# A helical minibinder against a clostridial Veg protein

The target was a Veg family protein from Clostridia, possibly a single domain of it. Its site was a patch of β-strands with an adjoining loop.

Target sequence: MSEQVTLIKIKQDIEDCLGRKVLLKTNKGKRKVKVNEGVIQFAYPSVFTVKIINGLDLERTVSYSYSDILTETVELTVCGNPNYIL

The 92-residue starting binder: QKPSLSEVRTVLNAMKDDPENLADFILDLIEQGQMSDEVIQLIIDSIRDIFSSKREQYRFLKKLRNKAKRSGSPDMPKLLYYIKKLMKLVSQ

A model of the two together, with the target as the first chain:
């Protein structure tokens, strides 16, 4: 019950932030957390995509499930609001 | 609103290394009514690009079918119909 309610909220937050710039913090489980800047690009019922910004104008898109946020495999922070962690 | 073929291609390419997200996205497309012949072909092309053998391609689709069955979706007949269609197409 609380897991499903939390996933619904996460999905809503991602949908509300379409087109917004975010910091992605990915936990690989080994040791170092990788941090990237990106834009939330597309959202679907189970998955969403982020376009990674690397300053070279190269287009690179990565995908996550909403469960990846729930399990803290990835953390998104909306740029300009450090207290708005998805 | 419906995703363009260009959007679908972009998203499928983003999932090359993540079969679980690919499975979720295919189920999402079916549930959203987005399984045109063109989208189906993009999905087939992606599966063939990601999985090198027909055996692995079919194994992925069996996992997709099991995921659909576990979902409890009210759209189960539609999910199974399109997954069966994908299975038939990869076997060609």
């Amino acid at each position: 019950m609380s897991e499903q309610v939390t996933l619904i909220k996460i999905k809503q937050d991602i949908e509300d932030c379409l087109g917004r710039k975010v910091l992605l913090k990915t936990n690989k489980g080994k040791r170092k957390v990788k941090v990237n800047e990106g834009v939330i690009q597309f959202a679907y019922p189970s998955v969403f995509t982020v376009k990674i910004i690397n300053g070279l104008d190269l287009e690179r898109t990565v995908s996550y499930s909403y469960s990846d946020i729930l399990t803290e495999t990835v953390e998104l922070t909306v740029c300009g609001n450090p207290n708005y962690i998805l | 609103q419906k995703p363009s073929l260009s959007e679908v291609r972009t998203v499928l390419n983003a999932m090359k290394d993540d079969p679980e997200n690919l499975a979720d996205f295919i189920l999402d497309l079916i549930e959203q009514g987005q399984m045109s012949d063109e989208v189906i072909q993009l999905i087939i092309d992606s599966i063939r690009d990601i999985f090198s053998s027909k055996r692995e391609q079919y194994r992925f689709l069996k996992k997709l079918r099991n995921k659909a069955k576990r979902s409890g979706s009210p759209d189960m007949p539609k999910l199974l119909y399109y997954i069966k269609k994908l299975m038939k197409l990869v076997s060609q």

The binder's first helix lay across target Phe42, Tyr44, Thr49 and the strand from Thr61 to Ser63, while its second covered target Tyr44 to Val47. All structures and binding effects here were computed rather than measured. A script made each candidate from the running best. Below, residues belong to the binder unless marked as the target's.

## Helix 1 and the target's strands

With isoleucine in place of Thr10, alanine in place of Met15 and phenylalanine in place of Tyr81, the target was predicted to find the binder a far looser partner. Met15 had rested on target Val47 and Ser63, while Thr10 was peripheral and Tyr81 made no lasting contact. No reliable complex emerged to show which substitution mattered.

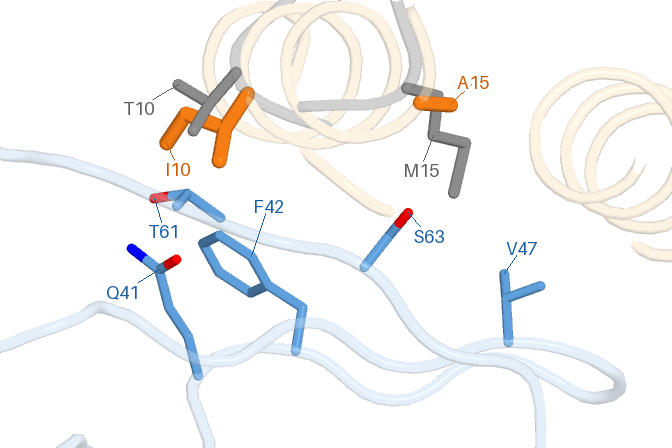
Isoleucine in place of Thr10 and alanine in place of Met15, overlaid on the earlier pose near target Phe42 and Ser63, with old side chains gray, new ones orange and target residues blue. The close-ups each come from a single predicted structure, whose polar contacts are dashed; the text counts only contacts that most of the models share.

Tryptophan in place of Glu7 with phenylalanine in place of Thr10 greatly underperformed the running best in prediction. Glu7 had touched target Phe42 and hydrogen-bonded to target Tyr44. Two added rings may have crowded this corner, but the binder could not be placed with confidence.

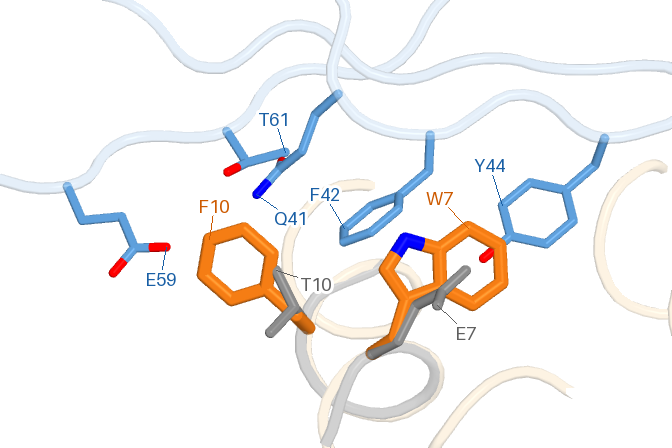
Tryptophan in place of Glu7 and phenylalanine in place of Thr10, overlaid near target Phe42 and Tyr44.

My summary of the prediction for alanine in place of Pro3 and valine in place of Ala14 would be: much worse. Pro3 had only grazed target Tyr44, whereas Ala14 sat against target Thr61 and Val62, perhaps too closely for a branched replacement. The new placement was uncertain.

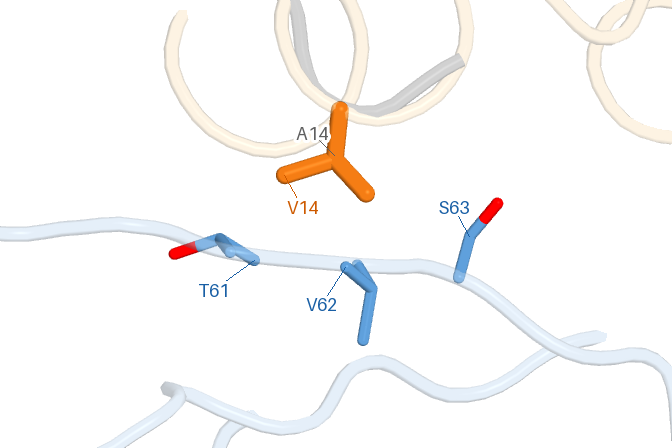
Valine in place of Ala14, overlaid near target Thr61, Val62 and Ser63.

## Either side of target Tyr44

Toward this target, the candidate with leucine in place of Phe25 and serine in place of Asp28 was a far worse predicted binder. Phe25 had covered target Tyr44 and Val47, and Asp28 had hydrogen-bonded to both backbone and side chain of target Ser46. The smaller replacements may have fallen short, though no dependable model showed this.

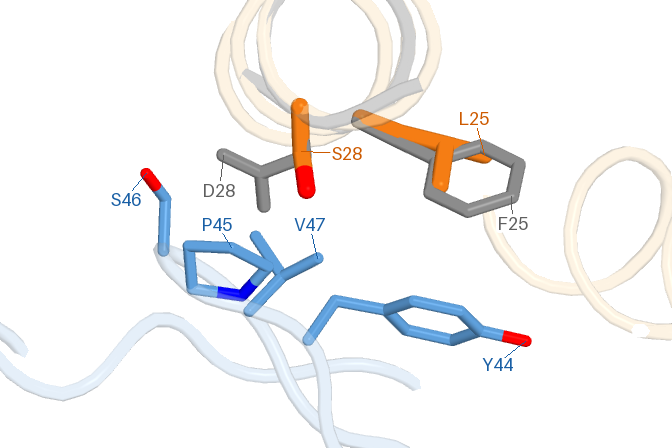
Leucine in place of Phe25 and serine in place of Asp28, overlaid near target Tyr44 to Val47.

Arginine in place of Glu7 and isoleucine in place of Val11 were expected to make the binder much looser. Val11 had nestled among target Phe42, Tyr44 and Thr49. Extra bulk there or the long cation at position 7 could explain why no convincing arrangement remained.

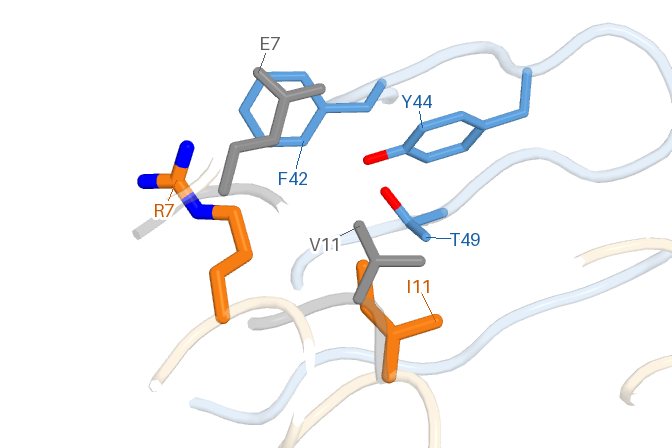
Arginine in place of Glu7 and isoleucine in place of Val11, beside target Phe42, Tyr44 and Thr49.

## Around target Ser63 and the neighbouring loop

With glutamine in place of Glu7 and lysine in place of Asp18, the modelled binder gripped the target better. Gln7 preserved the contacts with target Phe42 and Tyr44 without the charge. Asp18 had lacked a steady partner, but Lys18 hydrogen-bonded to the backbone of target Ser63, and the Ala14 backbone also gained a bond to that serine. Both substitutions were carried forward.

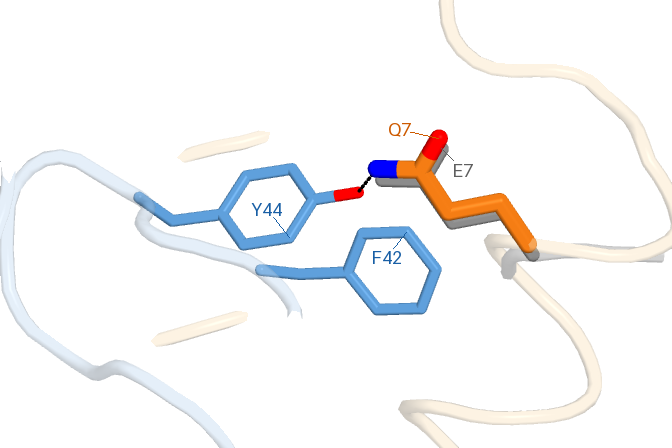
Glutamine in place of Glu7, beside target Phe42 and Tyr44.

Building in arginine in place of Lys18 and serine in place of Asp24 gave the target a looser predicted partner. Arg18 kept the bond to target Ser63 and added a salt bridge to target Asp68, but Ser24 only brushed target Ser46, where aspartate had packed. That loss may have outweighed an exposed ion pair.

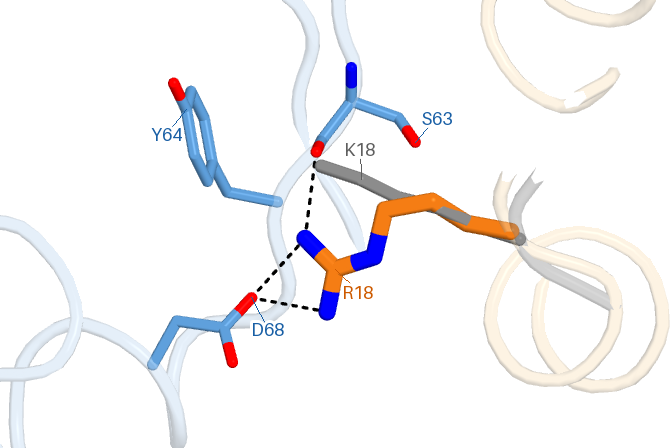
Arginine in place of Lys18, beside target Ser63, Tyr64 and Asp68.

Lysine in place of Asn21 with methionine in place of Phe25 fell far below the running best in the calculations. The pair removed an amide bonded to target Ser63 and a ring lying on target Tyr44 and Val47. Either loss might have caused the uncertain docking.

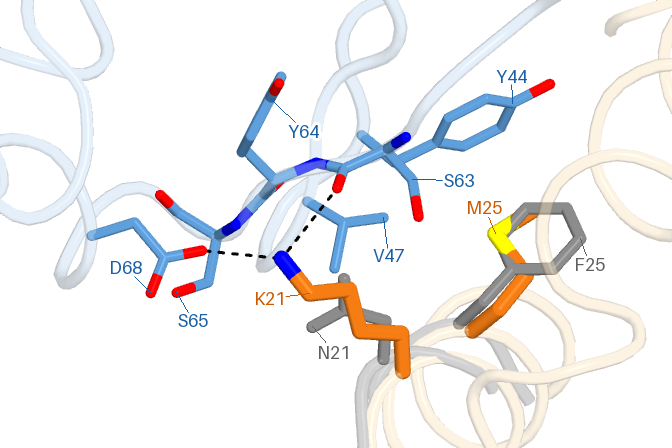
Lysine in place of Asn21 and methionine in place of Phe25, near target Tyr44, Val47 and Ser63.

For leucine in place of both Phe25 and Asp28, the computed verdict was short: much worse. No trustworthy complex formed. Leucine offers neither a flat ring for target Tyr44 nor hydrogen-bond acceptors for target Ser46, suggesting that hydrophobicity alone was insufficient.

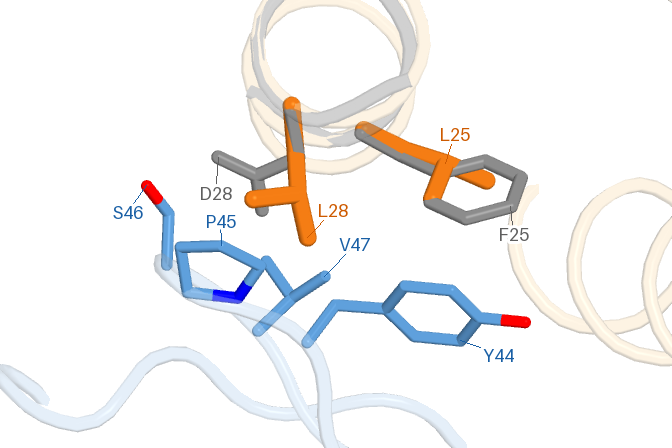
Leucine in place of Phe25 and Asp28, overlaid near target Tyr44 to Val47.

The candidate with serine in place of Gln1, threonine in place of Val11 and alanine in place of Met15 was a better predicted binder than the running best. Thr11, shaped much like valine, stayed against target Tyr44 and Thr49 and added a hydrogen bond to the tyrosine. Ala15 gave up most of methionine's contact, yet Ala14 gained a backbone-to-backbone bond with target Ser63, perhaps because the helix settled closer. Position 1 remained unengaged. All three were kept, so Ala15, also present in the first candidate, was tolerable in this company.

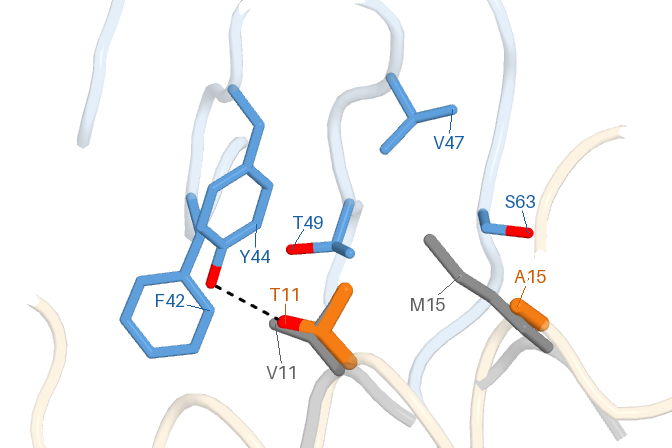
Threonine in place of Val11 and alanine in place of Met15, near target Tyr44, Thr49 and Ser63.

## Helix 2 along the target's loop

Phenylalanine in place of both Asn21 and Gln32 was expected to loosen binding greatly. Asn21 had bonded to target Ser63, and Gln32 had leaned on target Pro45. A phenyl ring cannot replace that hydrogen bond, a plausible cause that the unreliable model could not confirm.

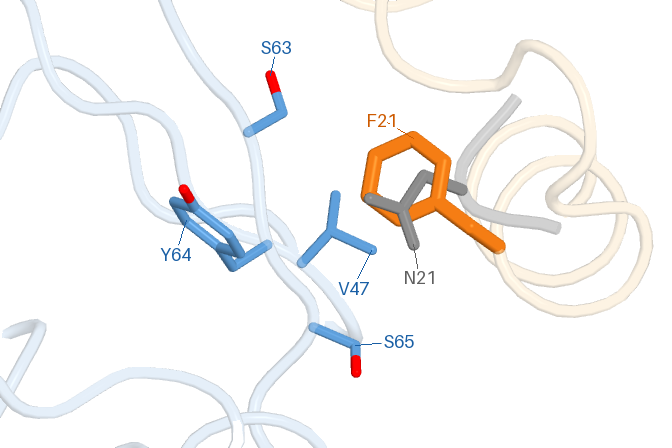
Phenylalanine in place of Asn21, near target Val47 and Ser63 to Ser65.

With alanine in place of Thr10 and methionine in place of Asp28, the predicted grip was worse. Met28 lay against target Tyr44 and Pro45 but forfeited the hydrogen bonds to target Ser46. Ala10 lost touch with target Thr61, and packing also thinned at Thr11, Phe25 and Gln32.

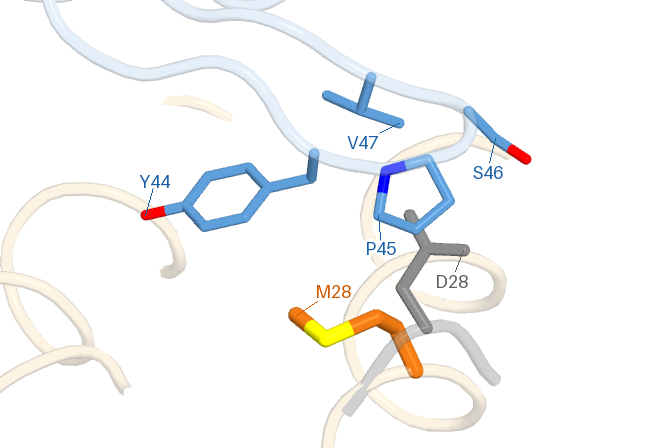
Methionine in place of Asp28, beside target Tyr44 to Val47.

Given leucine in place of Asp24 and methionine in place of Gln32, the target was predicted to find the binder a tighter partner. Leu24 extended its position's contact from target Ser46 to Val47, and Met32 reached target Tyr44 as well as Pro45. Nonpolar cover for these residues apparently outweighed some losses along helix 1, including Ala14's backbone-to-backbone bond. This became the running best.

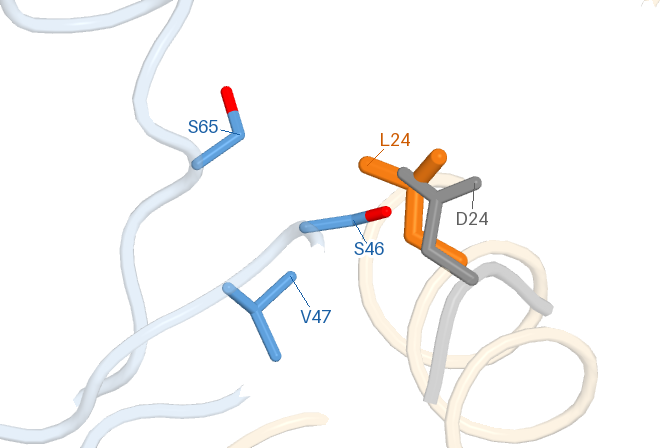
Leucine in place of Asp24, beside target Ser46, Val47 and Ser65.

Alanine in place of Leu24 with asparagine in place of Asp28 underperformed that design in prediction. Ala24 scarcely reached target Ser46 and Val47. Asn28 retained the bonds to target Ser46 but left target Tyr44, so reduced packing or the missing charge could have been responsible.

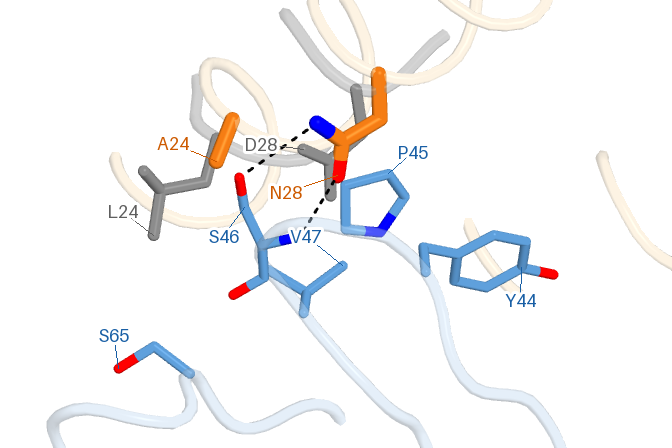
Alanine in place of Leu24 and asparagine in place of Asp28, beside target Tyr44 to Val47.

## Across both helices

Tyrosine in place of Gln7, phenylalanine in place of Ala14 and alanine in place of Met32 were, in brief, predicted to be far worse. No credible complex remained. As with valine earlier, crowding at position 14 against target Thr61 and Val62 was plausible, but it was never tested alone.

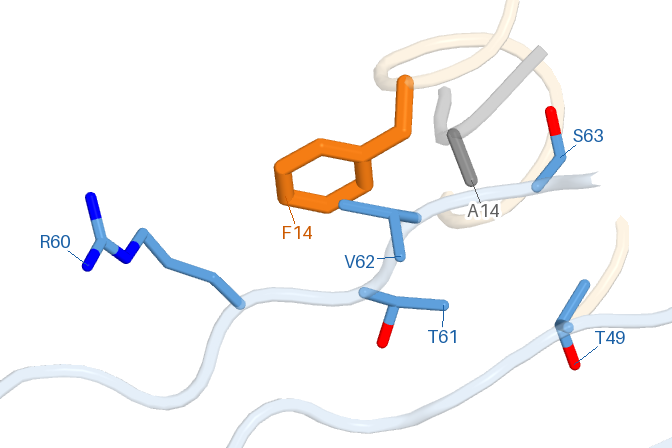
Phenylalanine in place of Ala14, near target Thr49 and Arg60 to Ser63.

Against the target, phenylalanine in place of Leu24 with tyrosine in place of Phe25 made a worse modelled binder than the running best. Phe24 additionally reached target Ser65, and Tyr25 hydrogen-bonded to target Tyr44. Lys18 traded its bond to target Ser63 for a salt bridge with target Asp68. These contacts did not clearly explain the decline.

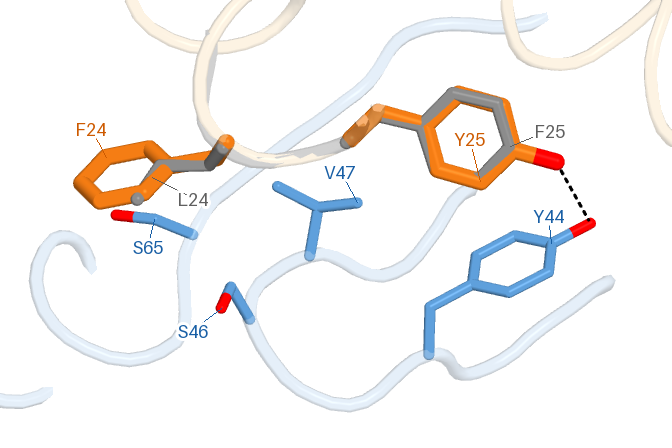
Phenylalanine in place of Leu24 and tyrosine in place of Phe25, beside target Tyr44, Val47 and Ser65.

Leucine in place of Gln7 and tryptophan in place of Phe25 were expected to make a much looser binder. Both still packed against the target, but Leu7 could not hydrogen-bond to target Tyr44. Thr11 also lost its hold on target Tyr44 and Thr49 and met target Ser63 instead, suggesting that helix 1 had slipped.

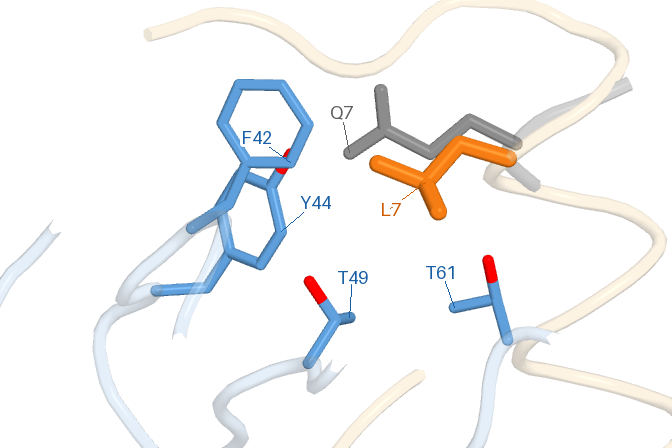
Leucine in place of Gln7 near target Phe42 and Tyr44, with the old binder laid onto the new pose.

With serine in place of Phe25 and glutamate in place of Asp28, the computed grip was far worse. Serine removed the ring covering target Tyr44 and Val47, and the longer glutamate may have overshot target Ser46. The geometry was too uncertain to tell.

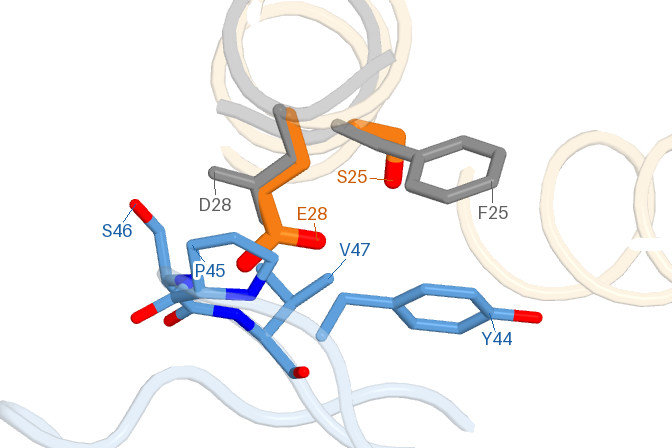
Serine in place of Phe25 and glutamate in place of Asp28, overlaid near target Tyr44 to Val47.

Introducing tryptophan in place of Gln7, arginine in place of Lys18 and phenylalanine in place of Asp28 left the target a far looser predicted partner. Bulky rings replaced the hydrogen-bond partners of target Tyr44 and Ser46, which may be why the binder found no well-defined seat.

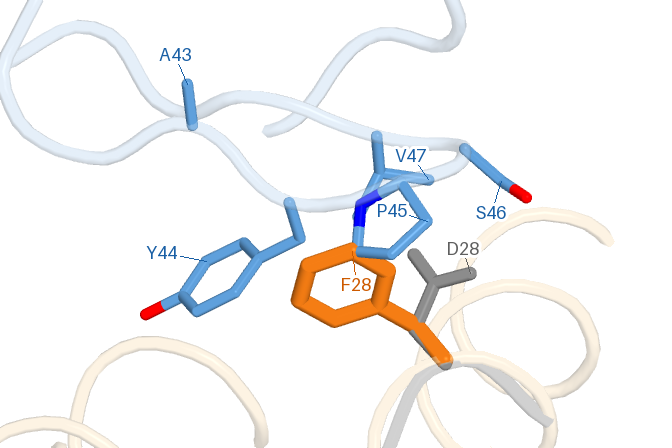
Phenylalanine in place of Asp28, overlaid near target Ala43 to Val47.

## The whole interface

The best design overall carried Ser1, Gln7, Thr11, Ala15, Lys18, Leu24 and Met32. It was predicted to bind far better than the start, with a confidently modelled interface.

Its sequence: SKPSLSQVRTTLNAAKDKPENLALFILDLIEMGQMSDEVIQLIIDSIRDIFSSKREQYRFLKKLRNKAKRSGSPDMPKLLYYIKKLMKLVSQ

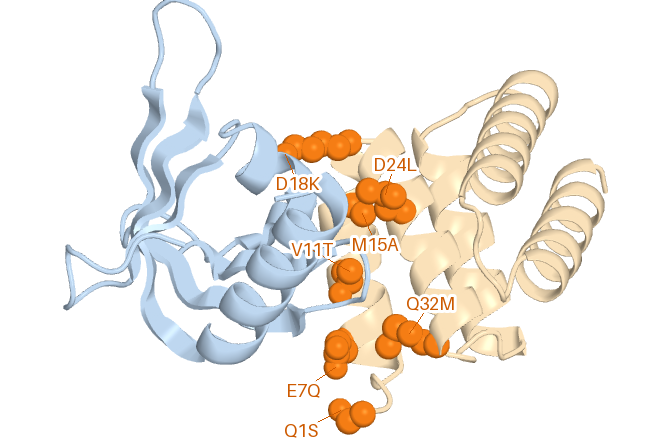
The final complex, with the target pale blue, the binder pale orange and side chains that differ from the start as orange spheres.

Because substitutions always came in groups, preferences at single positions remain inferences. On helix 1, the predictions favored modest polar side chains, Gln7 and Thr11, that both packed against the target and hydrogen-bonded to its Tyr44. Beside target Thr61 to Ser63 they favored small residues, Ala14 and Ala15, with Lys18 and Asn21 bonding to target Ser63. On helix 2 they favored Phe25 over target Tyr44 and Val47 and the short carboxylate of Asp28 at target Ser46, flanked by nonpolar Leu24 and Met32.

The predictions went against every candidate that replaced Asn21, Phe25 or Asp28, enlarged Ala14, or put an aromatic residue, leucine or arginine at position 7. A salt bridge to target Asp68 never accompanied an improvement. The favored binder kept its compact hydrogen-bonding groups and added nonpolar cover around the target's loop.